User: The target is a DUF6794 domain-containing protein from Desulfobacterales.

Target sequence: MIPKSIGIELPLTIDEAVTTILNDLPLLDRTRLSAMGSDELYLIDREIGSQIAKDFRLWNGNDILLSDCLVAAQKFDEPTDPTFVIIHAVWQKLQDTHVLRLVKS

Starting nanobody, numbered sequentially along its chain: QVQLVQSGGGLVQAGGSLRLSCAASVRYSSPDIMGWYRQAPGKQRELVADITSSEIKVYADSGKGRFTISRDNAKNTVYLQMNRLKPEDTAVYYCHAFVADEDREYAWGQGTQVTVSS

Computed backbone of the complex, before any changes:
């Protein structure tokens, strides 16, 4: 029997997914990802997108997160993989955090 | 590789209705997302609606309340019912499909013209 922590183990929103990924991302990978341009993010999606989809059950029952990703995908000009939406949101969060660090120094 | 065959479209007066269809030809994996984009002359291509194989539906604001997306998973066919059409709905409508397998392939239909006259 596997005990389940309902609701807080599986992200149901993009923001929760971003938080989960950032908590697990090593500092070196955060710096590398933060330094990338948005036009390079497809490389990260190719590398880890399938694992993100599996970990978050995007195609296996997590319809709430999937729906959130599809709504957010509208901001892109082309059909966009839900995993890329999540990766782009992580990247954007790092851009915002990087700016705040510069202000504090 | 996914191939898409579109049907429907044409000329209609404002306030009228049209139904677009798009059938996907697949060998092994059913499309996880099917949907519709449109492009008017001089404008960027924009989403109209998407539908997943579990029937999660997303609509762009421009057609919300007037357009209905549906799919027949047995036929791998997506439909777009467009009601209360306006001249601003005039565009080439493209169906698309996405298969969330290892290759994560996107496919496009050839497009069909929808023209709404006043």
């Amino acid at each position: 029997m596997i005990p389940k922590s309902i609701g807080i183990e599986l992200p149901l929103t993009i923001d929760e997914a971003v938080t989960t990924i950032l908590n697990d991302l090593p500092l070196l990978d955060r710096t590398r990802l933060s330094a990338m341009g948005s036009d390079e993010l497809y490389l990260i999606d190719r590398e880890i997108g399938s694992q993100i989809a599996k970990d978050f059950r995007l195609w296996n029952g997590n319809d709430i997160l999937l729906s959130d990703c599809l709504v957010a995908a509208q901001k892109f000009d082309e059909p966009t993989d839900p995993t890329f939406v999540i990766i782009h949101a992580v990247w954007q969060k790092l851009q915002d955090t990087h700016v705040l660090r510069l202000v504090k120094s | 590789q996914v191939q898409l065959v579109q049907s429907g479209g044409g000329l209609v007066q404002a306030g009228g209705s049209l139904r677009l269809s798009c059938a996907a030809s697949v060998r092994y994996s059913s499309p996880d997302i099917m949907g519709w984009y449109r492009q008017a002359p001089g404008k960027q291509r924009e989403l109209v609606a998407d539908i997943t194989s579990s029937e999660i539906k997303v609509y762009a604001d421009s057609g919300k309340g007037r357009f209905t997306i549906s799919r027949d998973n047995a036929k791998n066919t997506v439909y777009l019912q467009m009601n209360r059409l306006k001249p601003e709905d005039t565009a080439v409508y493209y169906c698309h499909a996405f298969v969330a397998d290892e290759d994560r392939e996107y496919a496009w239909g050839q497009g069909t013209q929808v023209t709404v006259s006043s």

Advisor: Every gain, loss or unchanged result here, like every structure, is computed rather than measured.

User: How should the nanobody's Arg104Tyr mutant rank against the parent sequence in binding the target?

Advisor: Below it, by prediction. In CDR3, Arg104 forms salt bridges with target Asp45 and Asp81 and hydrogen bonds to Ser50 and the Asp45 backbone. Tyrosine only rests against the two aspartates, and its ring apparently does not make up for the lost bonds.

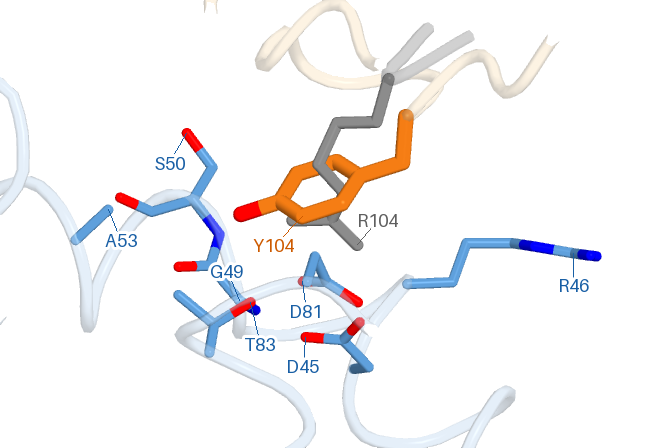
Arg104Tyr, with the old side chain gray, the new one orange, and target residues including Asp45, Ser50 and Asp81 blue. Each close-up shows one of several predicted models, with close polar atoms joined by dashes; the text counts only contacts that most of the models share.

User: What does Thr52Phe+Ile56Phe+Arg104Asn do to affinity?

Advisor: It sharply lowers predicted affinity. In the parent sequence, Thr52 touches target Leu66, Ile56 lies against target Asp63, Leu66 and Ser67, and Arg104 supplies the salt bridges. The mutant cannot be placed reliably. Two rings might crowd the target helix, but no single edit can be blamed.

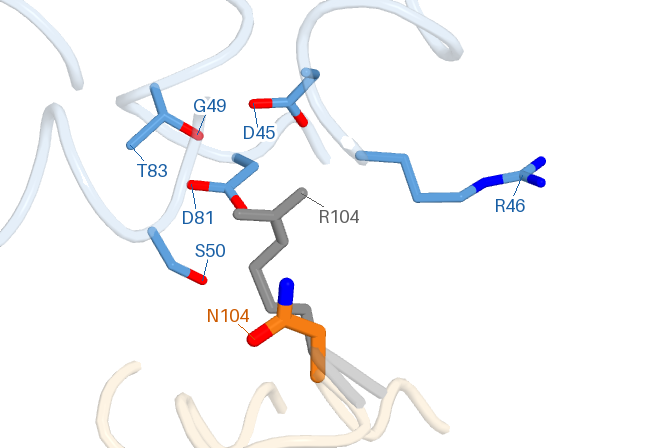
Arg104Asn, overlaid on the parent's pose near target Asp45 and Asp81.

User: Does Val58Thr reduce affinity?

Advisor: Yes, predicted affinity decreases. Val58 in CDR2 sits against target Leu70, Val71 and Gln74, and threonine loses the Leu70 contact. The two side chains are similar in shape, so the hydroxyl probably suits this greasy patch less well than a methyl.

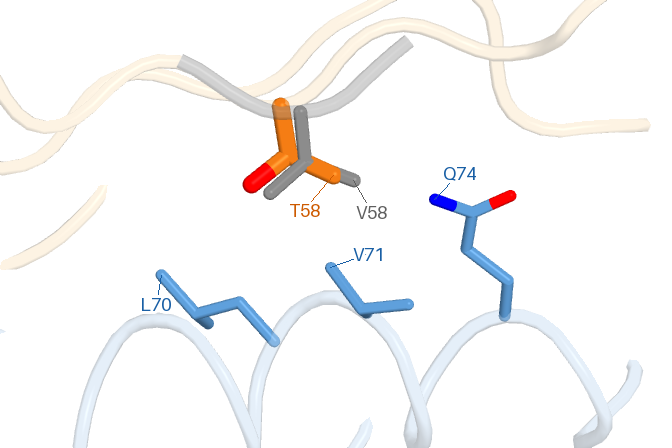
Val58Thr beside target Leu70, Val71 and Gln74.

User: How's binding affected by Thr52Asn?

Advisor: Very negatively, in the prediction. Thr52 in CDR2 leans on target Leu66, while the mutant has no dependable bound arrangement. Asparagine is more polar and lacks threonine's methyl, which may make it a poor neighbour for leucine.

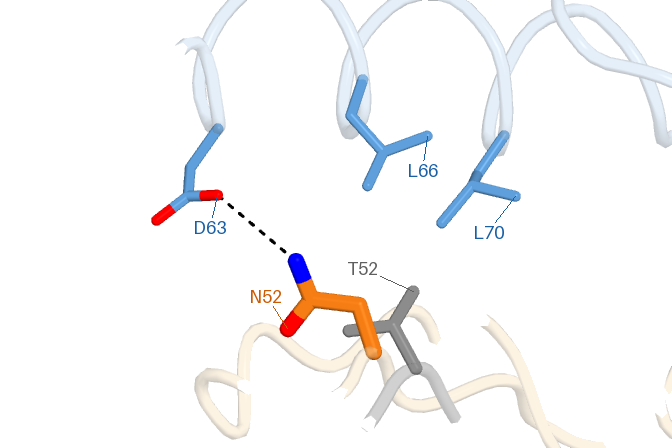
Thr52Asn near target Asp63, Leu66 and Leu70.

User: Consider Val58Phe+His96Val+Arg104Tyr. Does it raise, lower or preserve binding?

Advisor: It greatly lowers predicted binding. The original residues meet the target's Leu70 patch, Pro79 and aspartate pair, respectively, and where their replacements sit is uncertain. Arg104Tyr is unfavorable alone, but the shares of the other two edits cannot be separated.

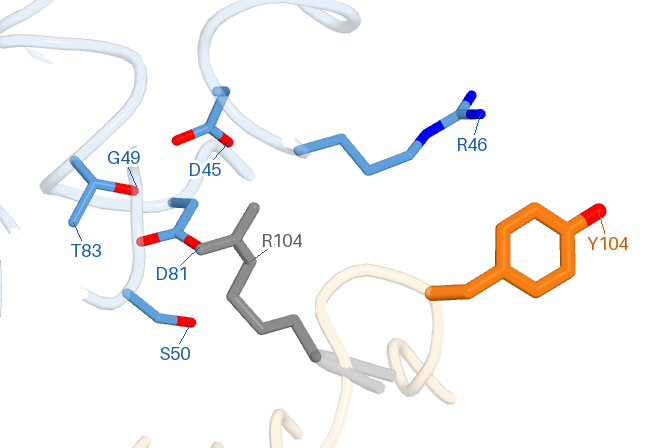
Arg104Tyr, superimposed on the parent's pose by target Asp45 and Asp81.

User: Where should Ile56Phe+Tyr59Leu+Arg104Ile rank against the parent sequence?

Advisor: Far below it in predicted binding, so the starting design stays. The edits replace Ile56 on the target helix, the salt-bridging Arg104, and Tyr59, which only grazes target Gln74. No trustworthy complex emerges to show which matters most.

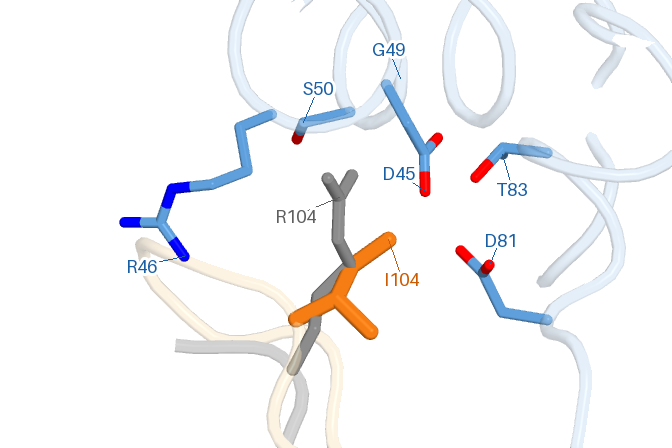
Arg104Ile near target Asp45, Ser50 and Asp81.

User: What does Tyr59Asn do to affinity?

Advisor: It raises predicted affinity, and this mutant becomes the parent sequence. Either residue at this CDR2 position merely brushes target Gln74. Elsewhere, binder Tyr37 gains a hydrogen bond to the target's Glu78 backbone, while binder Val58 and Phe98 lose touch with target Val71 and Trp59, respectively. The local contacts do not explain the gain, which may be indirect.

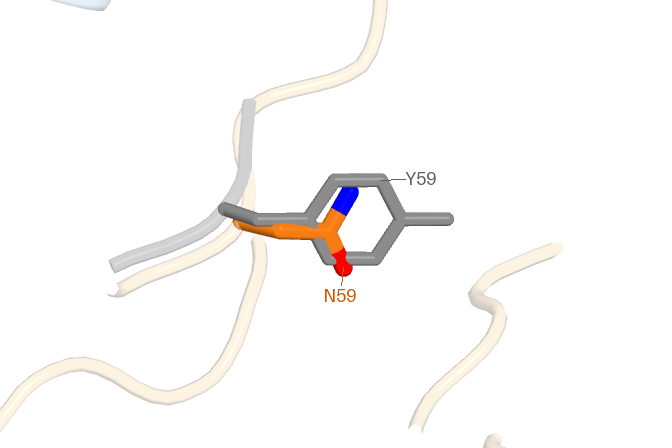
Tyr59Asn, with no target residue close enough to draw.

User: Does Asp103Glu reduce affinity?

Advisor: No, predicted affinity seems steady, and the edit is not kept. Neither acidic side chain makes a lasting target contact from this CDR3 position, which may be why the extra length matters little. Binder Val58 regains target Val71 without evident benefit.

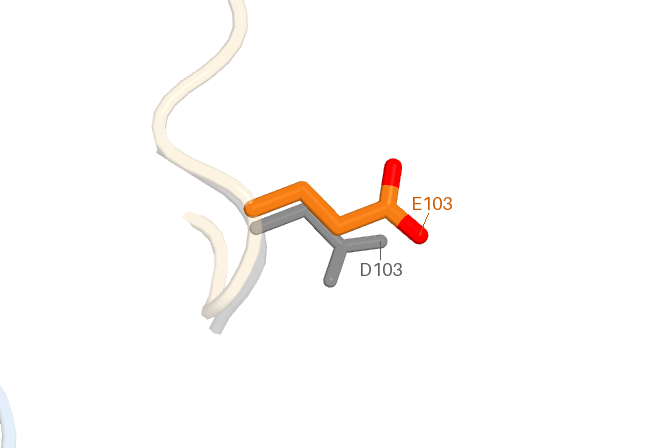
Asp103Glu, with no target residue within drawing range.

User: How's binding affected by Phe98Tyr?

Advisor: Negatively, as modelled. Phe98 in CDR3 touches target Asp81, and tyrosine adds a hydrogen bond to it and reaches target Trp59. However, binder Tyr37 loses its hydrogen bond, and binder Ile33 and Thr52 part from target Pro82 and Leu66. Accommodating the hydroxyl may cost more elsewhere than it earns locally.

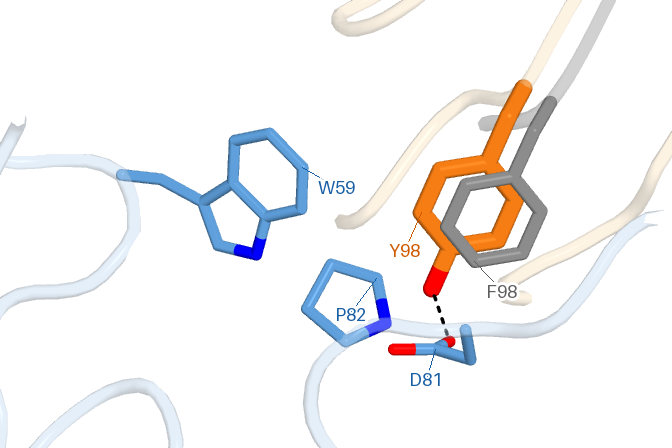
Phe98Tyr among target Trp59, Asp81 and Pro82.

User: Consider Asp32Asn. Does it raise, lower or preserve binding?

Advisor: It raises predicted binding and joins Tyr59Asn in the parent sequence. This CDR1 residue lies against target Trp59 before and after. Binder Ser54 gains a hydrogen bond to target Asp63, and binder Thr52 and Ile56 both reach target Leu70. A neutral amide may sit more comfortably by the tryptophan than a charge does, letting CDR2 settle against the helix.

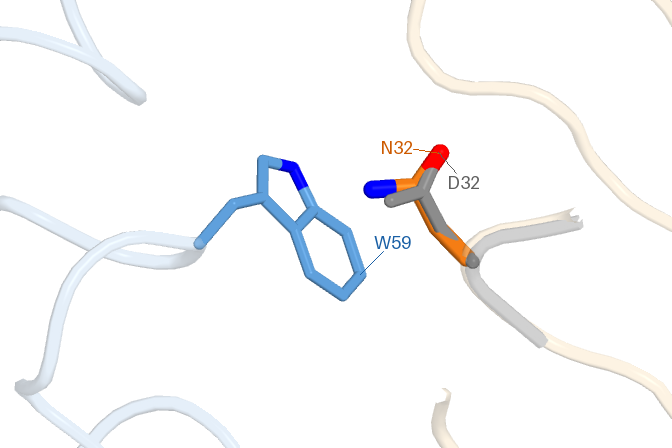
Asp32Asn beside target Trp59.

User: How should Asn32Ser rank against the parent sequence?

Advisor: Below it in computed binding. Serine still touches target Trp59, but the CDR2 contacts just gained with target Asp63 and Leu70 disappear. It may be too short to support the arrangement that asparagine allows.

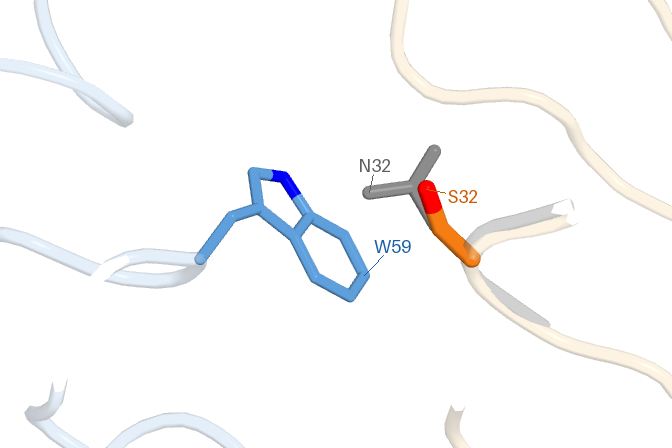
Asn32Ser next to target Trp59.

User: What does His96Arg do to affinity?

Advisor: It lowers predicted affinity substantially. His96 in CDR3 rests on target Pro79, which arginine hardly touches. Binder Tyr37 also loses target Glu78, and Thr52 and Ile56 lose target Leu70, despite new contacts from binder Phe98 and Tyr106. A compact ring probably fits the proline better than a long, charged chain.

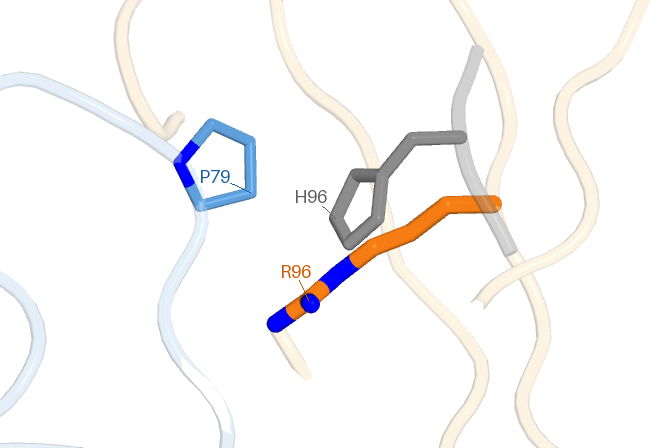
His96Arg by target Pro79.

User: Does Tyr106Phe reduce affinity?

Advisor: No, computed affinity holds about steady, and the parent sequence is unchanged. Tyr106 in CDR3 lies on target Pro79 and hydrogen bonds to the Asp81 backbone. Phenylalanine gives up that bond but contacts target Pro79, Thr80 and Asp81, suggesting that the hydroxyl is dispensable.

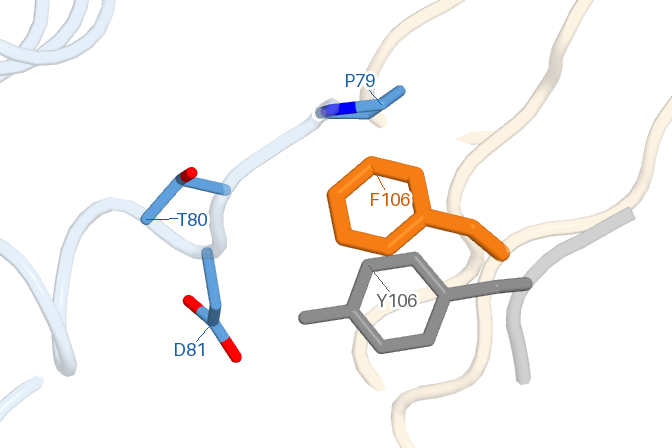
Tyr106Phe alongside target Pro79, Thr80 and Asp81.

User: How's binding affected by Asn32Leu?

Advisor: Negatively, and by a large predicted margin. Leucine keeps the contact with target Trp59, but the same CDR2 contacts vanish as with serine. Since leucine is close to asparagine in size, the amide's polarity or flat shape may matter. The contacts do not explain why this drop is steeper.

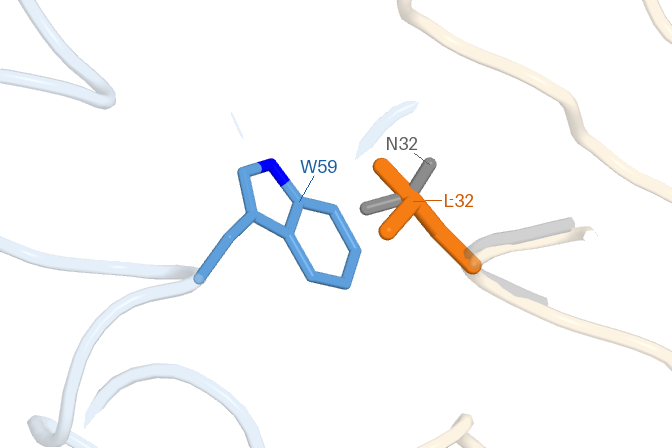
Asn32Leu near target Trp59.

User: Consider Tyr106Trp. Does it raise, lower or preserve binding?

Advisor: It roughly preserves predicted binding and is not carried forward. Like phenylalanine, tryptophan trades the hydrogen bond for contact along target Pro79, Thr80 and Asp81. This loop seems to accept aromatic rings of different sizes.

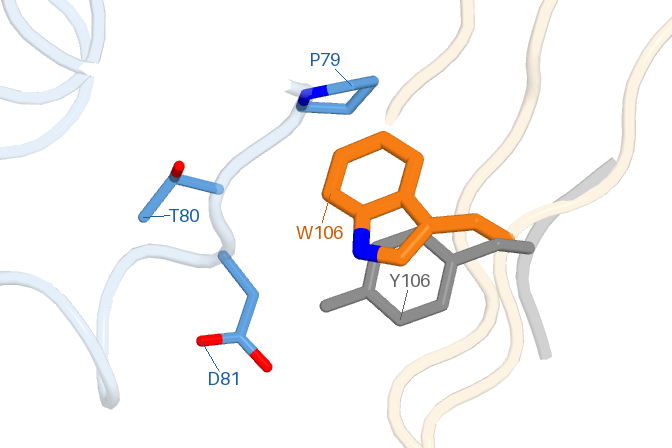
Tyr106Trp beside target Pro79, Thr80 and Asp81.

User: How should Tyr106Leu rank against the parent sequence?

Advisor: Far below it, by prediction. Leucine still meets target Pro79 but loses the hydrogen bond without gaining the wider contact of phenylalanine or tryptophan. Binder Ser54 and Ile56 also lose target Asp63 and Leu70, respectively. A broad aromatic face appears to matter here more than hydrophobicity alone.

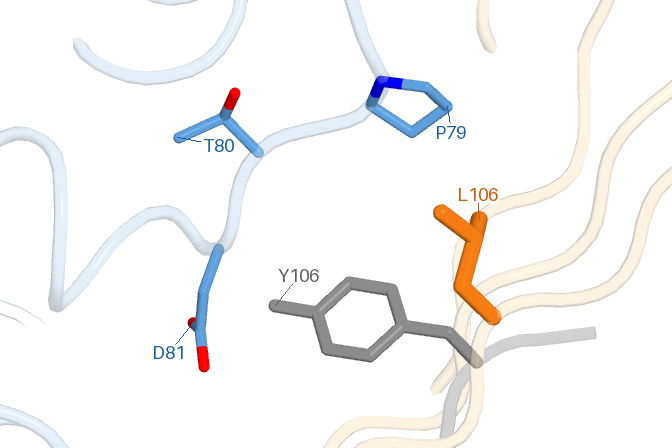
Tyr106Leu near target Pro79, Thr80 and Asp81.

User: What does Asp103Glu+Arg104Leu+Tyr106Phe do to affinity?

Advisor: It raises predicted affinity, and all three edits enter the parent sequence. Leu104 gives up arginine's salt bridges and hydrogen bonds and lies against target Asp45 and Arg46. Binder Glu103 skims that same Arg46, and Phe106 covers target Pro79 and Asp81 without tyrosine's hydrogen bond.

Removing a positive charge near target Arg46 may help, although tyrosine does that too and fares worse, so fit or context probably counts. Asp103Glu and Tyr106Phe are each neutral alone, but Arg104Leu is not tried singly, so the credit belongs to the combination.

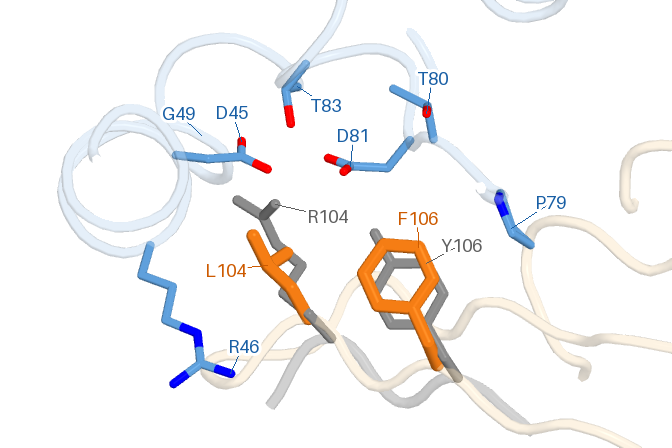
Arg104Leu and Tyr106Phe with target Asp45, Arg46, Pro79 and Asp81.

User: Does Ile56Lys+Phe98Tyr+Glu103Asp reduce affinity?

Advisor: Yes, predicted affinity falls steeply. In the parent sequence, Ile56 contacts target Asp63 and Ser67, Phe98 meets target Asp81, and Glu103 just reaches target Arg46. The mutant's placement is too uncertain to read new contacts. Phe98Tyr is unfavorable alone in an earlier parent, but its part here is unresolved.

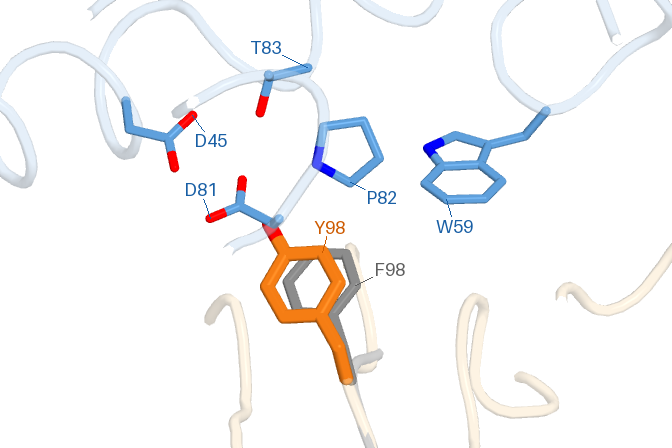
Phe98Tyr, overlaid on the parent's pose near target Trp59, Asp81 and Pro82.

User: Which design is best overall?

Advisor: The one carrying Asp32Asn+Tyr59Asn+Asp103Glu+Arg104Leu+Tyr106Phe. It is predicted to bind far better than the starting nanobody, and its interface is modelled with confidence.

Its sequence: QVQLVQSGGGLVQAGGSLRLSCAASVRYSSPNIMGWYRQAPGKQRELVADITSSEIKVNADSGKGRFTISRDNAKNTVYLQMNRLKPEDTAVYYCHAFVADEELEFAWGQGTQVTVSS

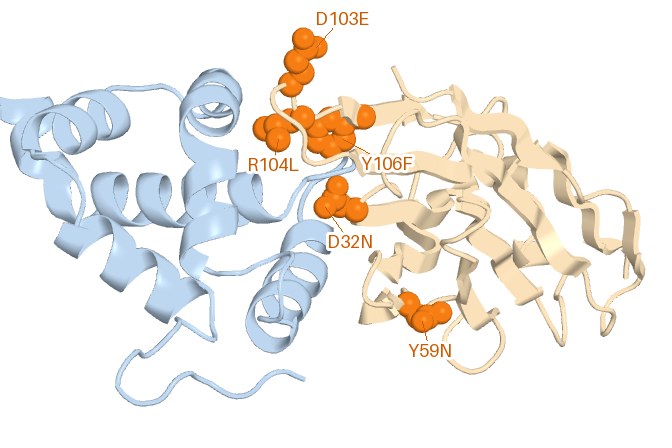
The whole final complex, with the target pale blue, the binder pale orange, and side chains that differ from the start as orange spheres.

User: What does this target want from a binder?

Advisor: The predictions favor rings around the target loop from Pro79 to Asp81, supplied by binder Tyr37, His96, Phe98, Phe106 and Trp108. Position 106 accepts phenylalanine, tyrosine or tryptophan. Target Trp59 is met by binder Asn32, Ile33 and Ala100, with asparagine preferred at 32 over aspartate, serine or leucine.

Along the target helix, the favored design keeps compact, branched Thr52, Ile56 and Val58, with Ser54 hydrogen bonding to target Asp63. At the edge of the interface, asparagine does better than tyrosine at binder position 59. Salt bridges from position 104 are not essential, since leucine serves well alongside Glu103 and Phe106.

The predictions disfavor greater polarity at binder positions 52 and 58, arginine at 96, tyrosine at 98 or 104, and leucine at 106. Bulky or charged replacements in CDR2 also fare badly, though they appear only in combinations. An added hydrogen bond is best judged by what happens across the whole interface, because contacts lost elsewhere may outweigh it.